Q: The target is coenzyme PQQ synthesis protein D (PqqD), from the unclassified Parcubacteria group: MSKTRPLIDDKKAKIGKSSLFKKTDEGLFVVNLKTGLYYTINGSGEHIWLAIKKGKKPRQIVKDLAKRFRIKIEKAEREVVSYLEKLEKEKLIIRCR

The starting binder is a nanobody, numbered sequentially along its chain: QVQLVESGGGLVQAGGSLRLSCAASGSISSIKGMGWYRQAPGKQRELVAVITLSGDPIYADSVEGRSTISSDNAKNTVYLQLSSLKPEDTAVYYCNARVKTGDDLSVHPAYWGQGTQVTVSS

Computed backbone of the complex, before any changes:
Amino acid sequence: MSKTRPLIDDKKAKIGKSSLFKKTDEGLFVVNLKTGLYYTINGSGEHIWLAIKKGKKPRQIVKDLAKRFRIKIEKAEREVVSYLEKLEKEKLIIRCR
Amino acid sequence: QVQLVESGGGLVQAGGSLRLSCAASGSISSIKGMGWYRQAPGKQRELVAVITLSGDPIYADSVEGRSTISSDNAKNTVYLQLSSLKPEDTAVYYCNARVKTGDDLSVHPAYWGQGTQVTVSS
């Protein structure tokens, strides 16, 4: 399978200090205290969020996602990259540089 | 598509309590969560508490231990019980509802009520 491509940055992400979350029957209920916005996160997004909380690096998150959802590693990589970008845009996570 | 009407604000002495209500109407089946926010004079609007459809609350630190958010699913109404009120709690309190919050983390339109004034005298 393809090795690391420029597409994925393997530096650890962290849940932002202003991000609160709670597990619910509908997935994760997430609040950004700074913006006042709140979200429901489920499916693969929930798995990615919880992996970030556990301190997993993006490449490990990709491997775990591919295994858990039985999808090809390249698809899992695209999903993880895309979702991390969304979380960062919403200021829900901090990416180390 | 969603209308929100707040009530229950007013003038109260320090140490007192108020129960704010927010009734939702219109296209309510699309609501995924409701919250209470407040804006004091000269300050930015801040979150007080939010609640999911299943009744799971999250509270902001600024009101820790002095508020309770709850819902009445049959009435499409969310409540904010405020207790041990302080002059610093003086603000306009706004109800908010969000729709179509699934996996989409993009900013979505939120519906806001008109606000209800809470004034706490010393």

A: Every structure and binding outcome here is computed, not measured.

Q: What does L53R do? The binder's Leu53, in CDR2, only grazes target Glu26.

A: The modelled interaction is about as strong as before, so the starting design remains the parent. Arg53 finds no steady partner. Binder Asp103 gains a salt bridge to target Lys86 and Asp104 packs against target Ile41, with no net benefit.

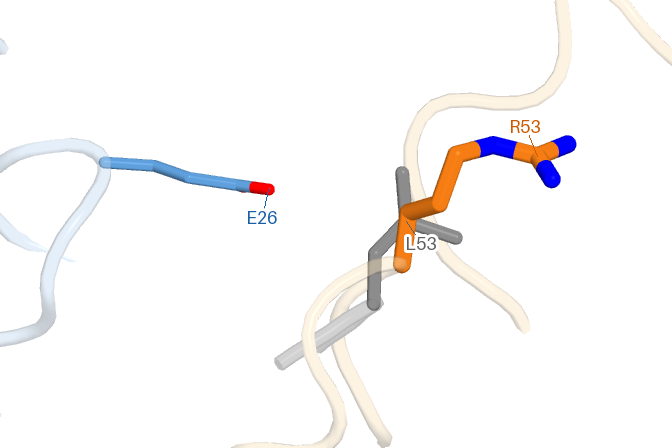
L53R beside target Glu26, with the old side chain gray, the new one orange and target residues blue. The close-ups each come from a single predicted structure, whose polar contacts are dashed; only those that persist from model to model count as bonds in the text.

Q: How about K32F/T52D/H108A? Binder Thr52 rests on target Phe29, while Lys32 in CDR1 and His108 in CDR3 have no lasting contacts.

A: The modelled interface improves greatly, and this becomes the parent. Phe32 packs against target Phe29, Tyr38, Tyr39 and Thr40, Asp52 stays on Phe29, and Ala108 contacts nothing steadily. Binder Asp104 also gains a hydrogen bond to the backbone of target Asn42. A ring settling into an aromatic patch is a plausible cause, though the three mutations are not separated.

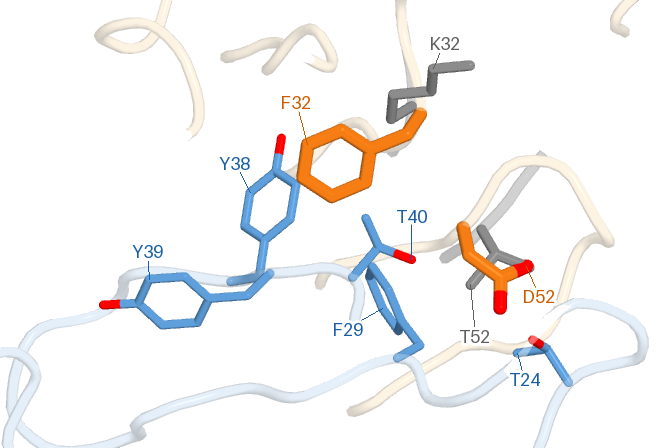
K32F and T52D with target Thr24, Phe29, Tyr38, Tyr39 and Thr40.

Q: And L53R on this parent, where Leu53 has no steady contact with the target?

A: This time it is a better predicted binder and is carried forward. Arg53 has no steady contact either, so the contacts don't explain the gain. A mutation's effect can evidently depend on the surrounding sequence.

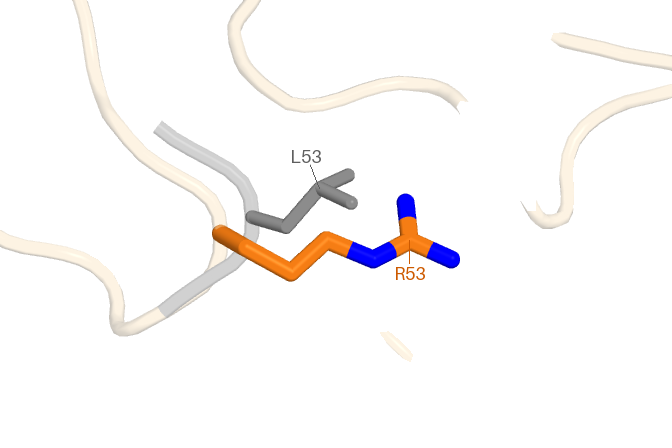
L53R, with no target residue near enough to be drawn.

Q: What about F32L/D104M? Phe32 lies on the aromatic patch. Asp104, in CDR3, packs against target Ile41 and Tyr83 and hydrogen-bonds to Tyr83 and the Asn42 backbone.

A: The modelled interaction gets much weaker. Leu32 keeps only target Thr40, and Met104 lies against Ser44, Gly45 and Tyr83 without either hydrogen bond. Losing the ring's broad face, the polar anchoring or both could be responsible.

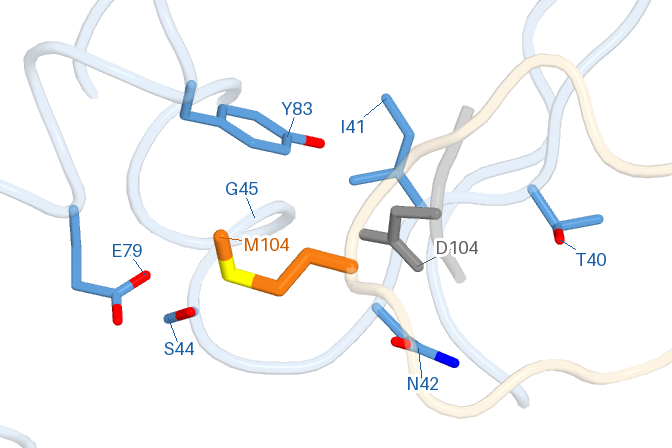
D104M among target Thr40, Ile41, Asn42, Ser44, Gly45, Glu79 and Tyr83.

Q: How does D56E/Y59G/L105A fare? In CDR2, Asp56 brushes target Lys22 and Lys23, and Tyr59 brushes Leu33. Leu105, in CDR3, nestles among target Tyr39, Ile41, Tyr83, Lys86 and Leu87.

A: By the model, it is far less likely to bind. Glu56 and Gly59 remain marginal, while Ala105 reaches only Ile41 and Tyr83. Binder Ile58 also loses target Leu20. The likeliest cost is that alanine leaves a largely hydrophobic pocket underfilled.

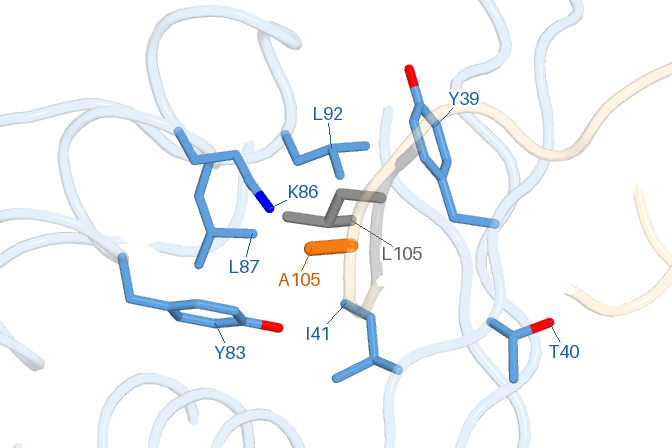
L105A with target Tyr39, Ile41, Tyr83, Lys86, Leu87 and Leu92.

Q: What happens with G33E/Y59F? The backbone of Gly33, in CDR1, hydrogen-bonds to target Tyr38, and Tyr59 skims target Leu33.

A: This is a much poorer predicted binder, with no reliable placement on the target. Tyr59 loses only a hydroxyl, so suspicion falls on Glu33, which adds bulk and charge where the backbone approaches Tyr38 closely.

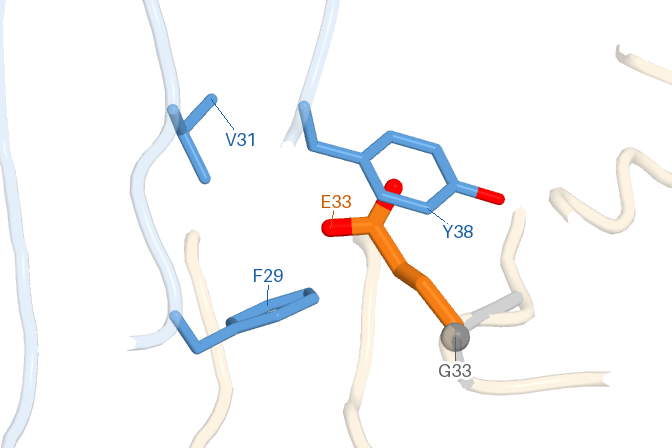
G33E laid onto the parent's pose, near target Phe29, Val31 and Tyr38.

Q: And M34D/P57Q/R98I? Binder Met34 has slight contact with target Tyr38, and the Pro57 backbone hydrogen-bonds to target Lys22. Arg98, in CDR3, both packs against Tyr38 and hydrogen-bonds with it.

A: The modelled interface deteriorates sharply, and no trustworthy pose emerges. Isoleucine lacks arginine's reach and polar tip. Residue 34 also usually points into a nanobody's core, where aspartate could disturb the fold.

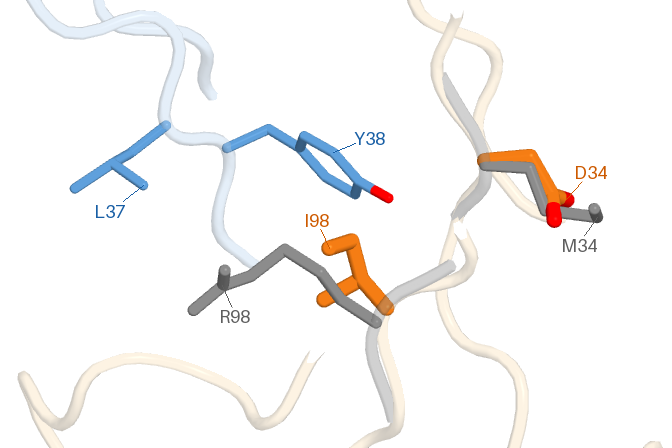
R98I and M34D overlaid on the parent's pose, with target Leu37 and Tyr38.

Q: What comes of F32L/D56Y/K100R? Phe32 covers the aromatic patch, Asp56 skims target Lys22 and Lys23, and Lys100 in CDR3 forms a salt bridge with target Glu26.

A: Binding becomes far less likely in the model, which cannot place this candidate with confidence. Arg100 preserves the charge, so the missing ring at 32 or the bulky Tyr56 seems more suspect. Both candidates with Leu32 fare badly, though neither isolates it.

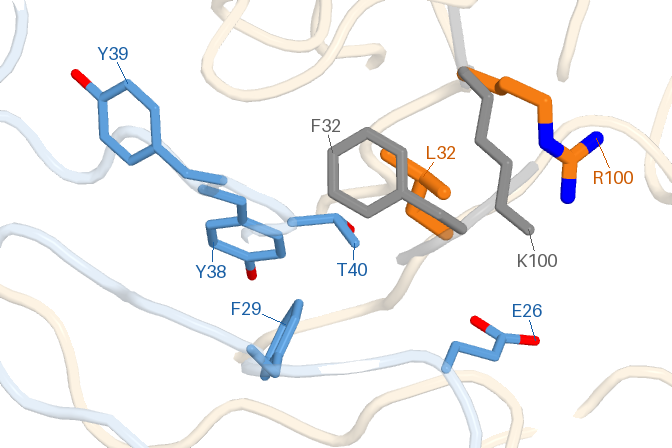
F32L and K100R with target Glu26, Phe29, Tyr38, Tyr39 and Thr40.

Q: What does R98Y do? Arg98 lies against target Tyr38, with hydrogen bonds involving the backbone of each residue.

A: The modelled interaction weakens greatly, leaving no dependable pose. Here a single mutation is responsible. A rigid ring probably cannot follow arginine's flexible path along Tyr38 and still bond to its backbone, even though the surrounding surface is aromatic.

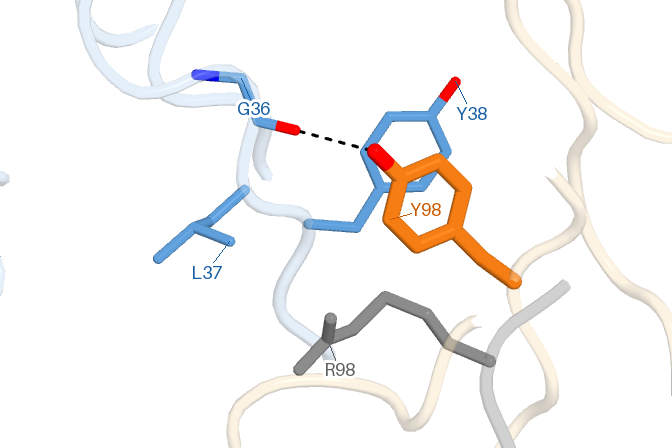
R98Y beside target Gly36, Leu37 and Tyr38.

Q: How about G35D/Y59D/L105W? Gly35, in CDR1, just reaches target Tyr38, Tyr59 just reaches target Leu33, and Leu105 fills the pocket by target Ile41 and Tyr83.

A: It is a far poorer predicted binder, and its position on the target is unresolved. Tryptophan may overfill the pocket, or Asp35 may force a charge into tight space beside Tyr38. The individual effects cannot be told apart.

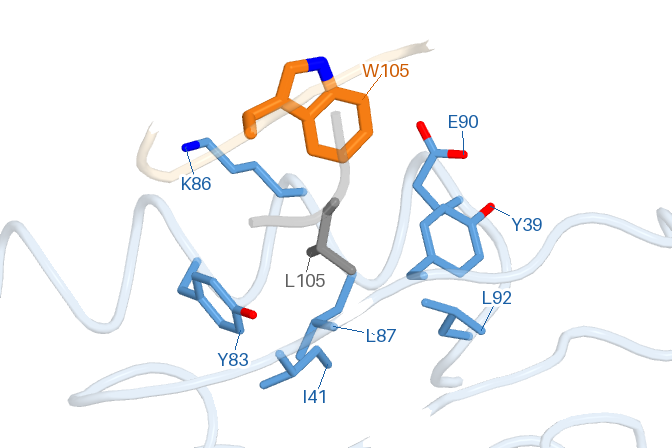
L105W laid onto the parent's pose, among target Tyr39, Ile41, Tyr83, Lys86, Leu87, Glu90 and Leu92.

Q: And G35L/I51Y/I58L? Binder Gly35 and Ile51 graze target Tyr38 and Phe29, respectively. Ile58, in CDR2, packs against target Leu20, Lys22, Phe29 and Val31.

A: The modelled interface deteriorates badly, with no convincing arrangement of the two chains. Added bulk at 35 or 51 could crowd the interface or the nanobody's core. Leu58 stays hydrophobic, but its different branching may fit the target's strands less well.

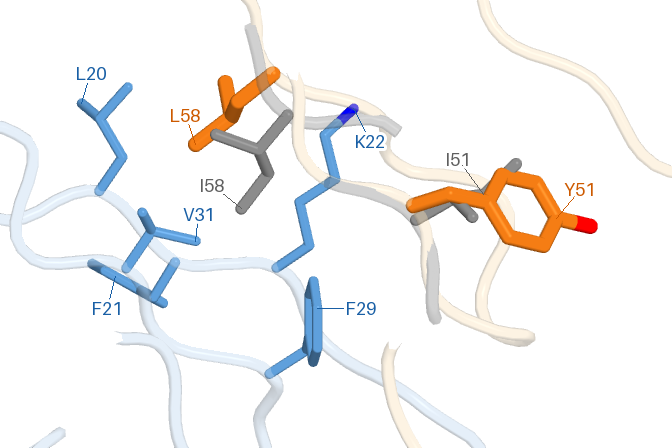
I58L and I51Y superposed on the parent's pose, with target Leu20, Phe21, Lys22, Phe29 and Val31.

Q: What about D56G/P57A? Asp56 lightly touches target Lys22 and Lys23, and Pro57 bonds to Lys22 through its backbone.

A: The modelled interaction gets stronger, making this the parent. Ala57 keeps the backbone bond, and Gly56 skims target Thr24 and Phe29. Binder Asp52 now packs against and hydrogen-bonds to Thr24, and Arg53 meets target Glu26. A more flexible CDR2 may settle better against this target loop. That comes despite losing the Lys100 salt bridge and the contacts of Phe32 with target Phe29 and Val50 with target Val31.

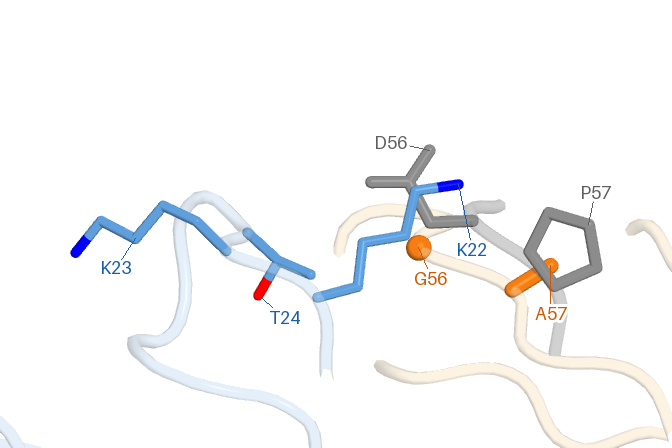
D56G and P57A alongside target Lys22, Lys23 and Thr24.

Q: How does G56V/A57G/Y59N compare? Gly56 is in faint contact with target Thr24 and Phe29, Ala57 holds the backbone bond to target Lys22, and Tyr59 grazes target Leu20.

A: The modelled interface is about as good, and the parent stays. Val56 packs against Lys22 and Thr24, Gly57 keeps the bond, and Asn59 remains peripheral. The Lys100 salt bridge returns, but the Asp52 hydrogen bond and the Arg53 contact go, so gains and losses seem to cancel.

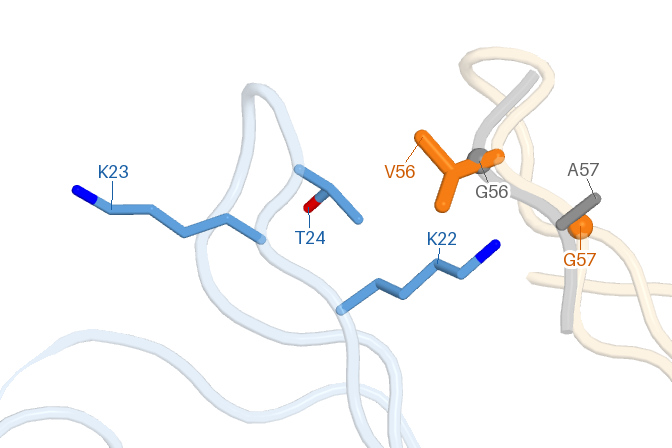
G56V and A57G next to target Lys22, Lys23 and Thr24.

Q: What follows from G35R/D52R/S54H? Gly35 sits at the edge of target Tyr38. In CDR2, Asp52 bonds to target Thr24 and touches Phe29, while Ser54 rests on target Asp25.

A: The model finds it much less likely to bind and settles on no credible pose. All three side chains grow. Arg52 reverses the charge at the Thr24 contact, and Arg35 probably lacks room, as may aspartate and leucine there.

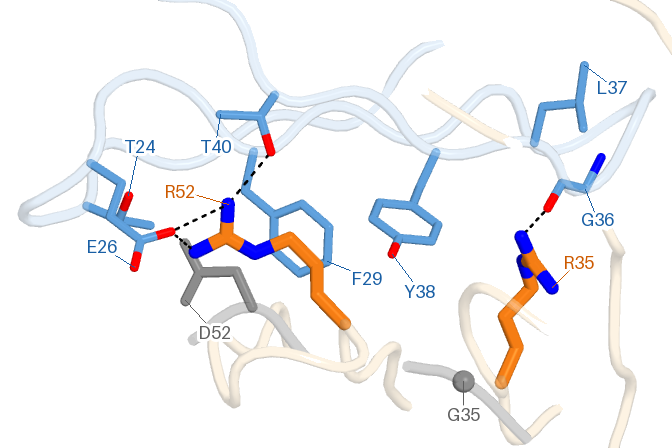
D52R and G35R with target Thr24, Glu26, Phe29, Gly36, Leu37, Tyr38 and Thr40.

Q: And A97V? Ala97, in CDR3, makes only glancing contact with target Tyr38.

A: Predicted binding is essentially unchanged, so the parent is kept. Val97 is just as marginal. This side chain probably faces into the nanobody, away from the target.

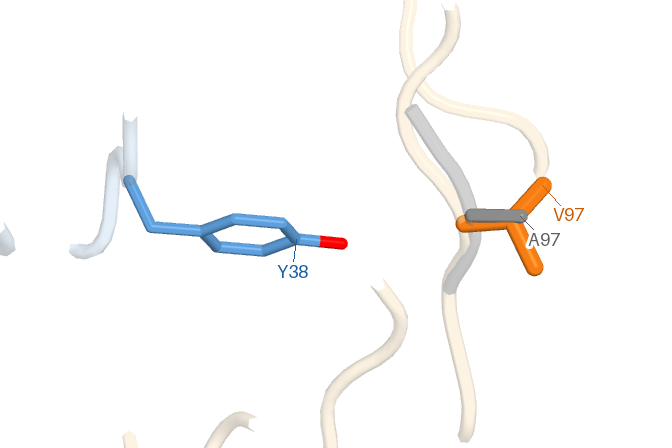
A97V near target Tyr38.

Q: What does S54E/R98W do? Ser54 lies against target Asp25, and Arg98 packs and bonds along target Tyr38.

A: The modelled interaction gets much weaker, and the binder shifts. Glu54 brings its negative charge close to Asp25. Trp98 packs against target Phe29 and Tyr38 but makes none of arginine's hydrogen bonds, and those from binder Gly33 and Asp52 vanish too. New packing apparently cannot offset the repulsion and lost bonds.

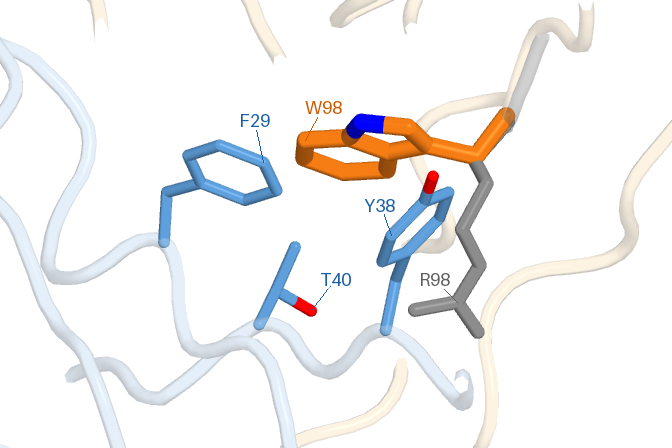
R98W with target Phe29, Tyr38 and Thr40, the old binder laid onto the new pose.

Q: How about V50T/L105D? Val50, in CDR2, packs against target Phe29 and Tyr38, and Leu105 occupies the pocket lined by target Tyr39, Ile41, Tyr83, Lys86 and Leu87.

A: A much poorer predicted binder results, with no well-defined pose. Both mutations put polar groups against mostly nonpolar surfaces. Burying the charge of Asp105 is probably the greater cost, even with Lys86 nearby.

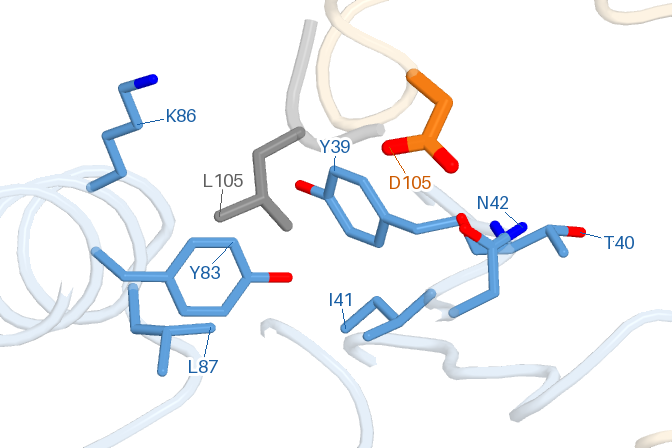
L105D overlaid on the parent's pose, with target Tyr39, Thr40, Ile41, Asn42, Tyr83, Lys86 and Leu87.

Q: What happens with F32K/D52L/R53L? Phe32 packs against target Tyr38, Tyr39 and Thr40, Asp52 against Thr24 and Phe29 with a bond to Thr24, and Arg53 against Glu26.

A: The modelled interface deteriorates. Lys32 only brushes the ring's partners, Leu52 trades Thr24 for Thr40 while keeping Phe29, and Leu53 has no steady contact. Binder Asn96 and Arg98 each lose a hydrogen bond to Tyr38, suggesting that the loosening spreads beyond the mutated sites.

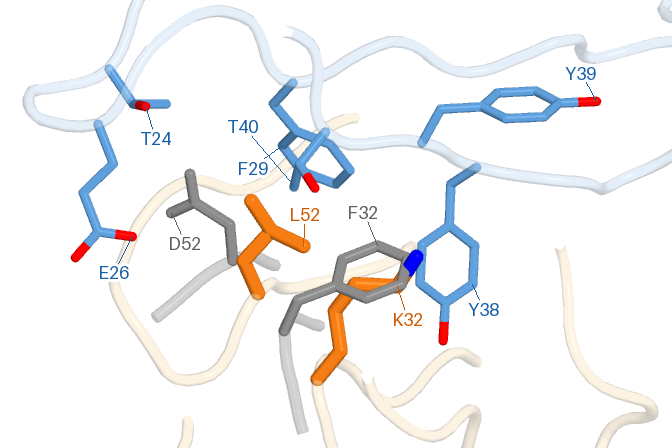
D52L and F32K with target Thr24, Glu26, Phe29, Tyr38, Tyr39 and Thr40.

Q: And V50P? Val50 sits against the rings of target Phe29 and Tyr38.

A: It is about equally likely to bind, by the model, and the parent stands. Pro50 keeps both contacts and adds target Val31, while binder Val107 reaches target Glu90. Another compact, nonpolar residue seems to serve just as well, and the extra contacts bring no clear gain.

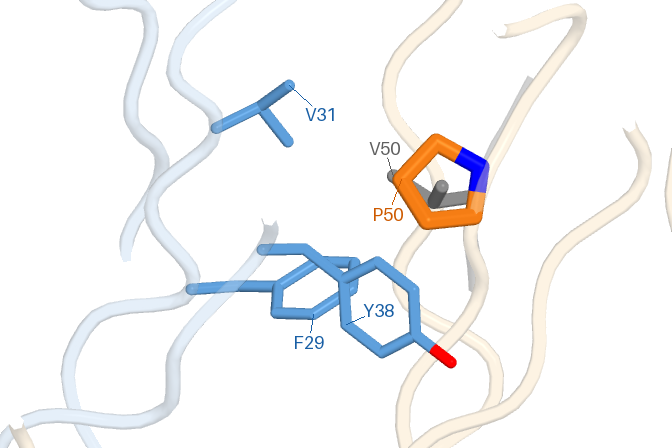
V50P against target Phe29, Val31 and Tyr38.

Q: Which design is best overall?

A: The one carrying K32F/T52D/L53R/D56G/P57A/H108A, a far better predicted binder than the start, with a confidently modelled interface: QVQLVESGGGLVQAGGSLRLSCAASGSISSIFGMGWYRQAPGKQRELVAVIDRSGGAIYADSVEGRSTISSDNAKNTVYLQLSSLKPEDTAVYYCNARVKTGDDLSVAPAYWGQGTQVTVSS

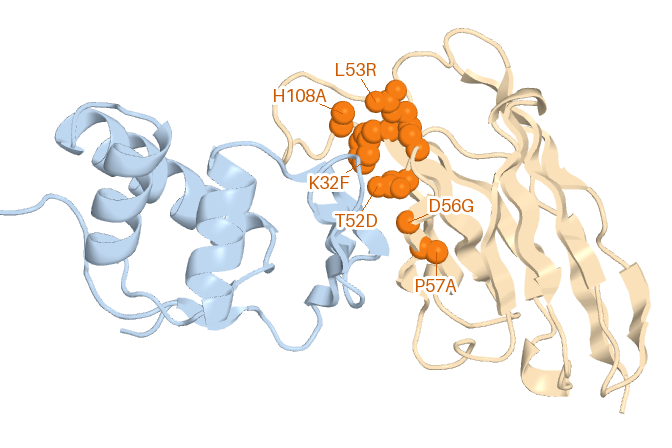
The final complex, with the target pale blue, the binder pale orange and side chains that differ from the start as orange spheres.

Q: What does this target want from a binder?

A: The predictions favor a close fit around target Tyr38. Binder Phe32 supplies an aromatic face, Val50 supplies compact nonpolar packing, and Gly33, Asn96 and Arg98 supply hydrogen bonds. Framework Tyr37 bonds to the backbone of nearby target Gly36.

In CDR3, they favor a medium-sized hydrophobic residue, Leu105, in the pocket by target Ile41, Tyr83 and Leu87. Acidic residues suit its rim, where Asp103 pairs with target Lys86 and Asp104 bonds to Tyr83.

In CDR2, they favor hydrophobic Ile58 across the target's strands and small residues at 56 and 57. Asp52, Arg53 and Ser54 meet target Thr24, Glu26 and Asp25, respectively.

They argue against replacing Arg98, side chains at binder positions 33 and 35, and losing the ring at 32. They also disfavor a tiny, bulky or charged residue at 105 and negative charge beside target Asp25. Only the warning about Arg98 has a single mutation behind it, and the others are inferred from combinations.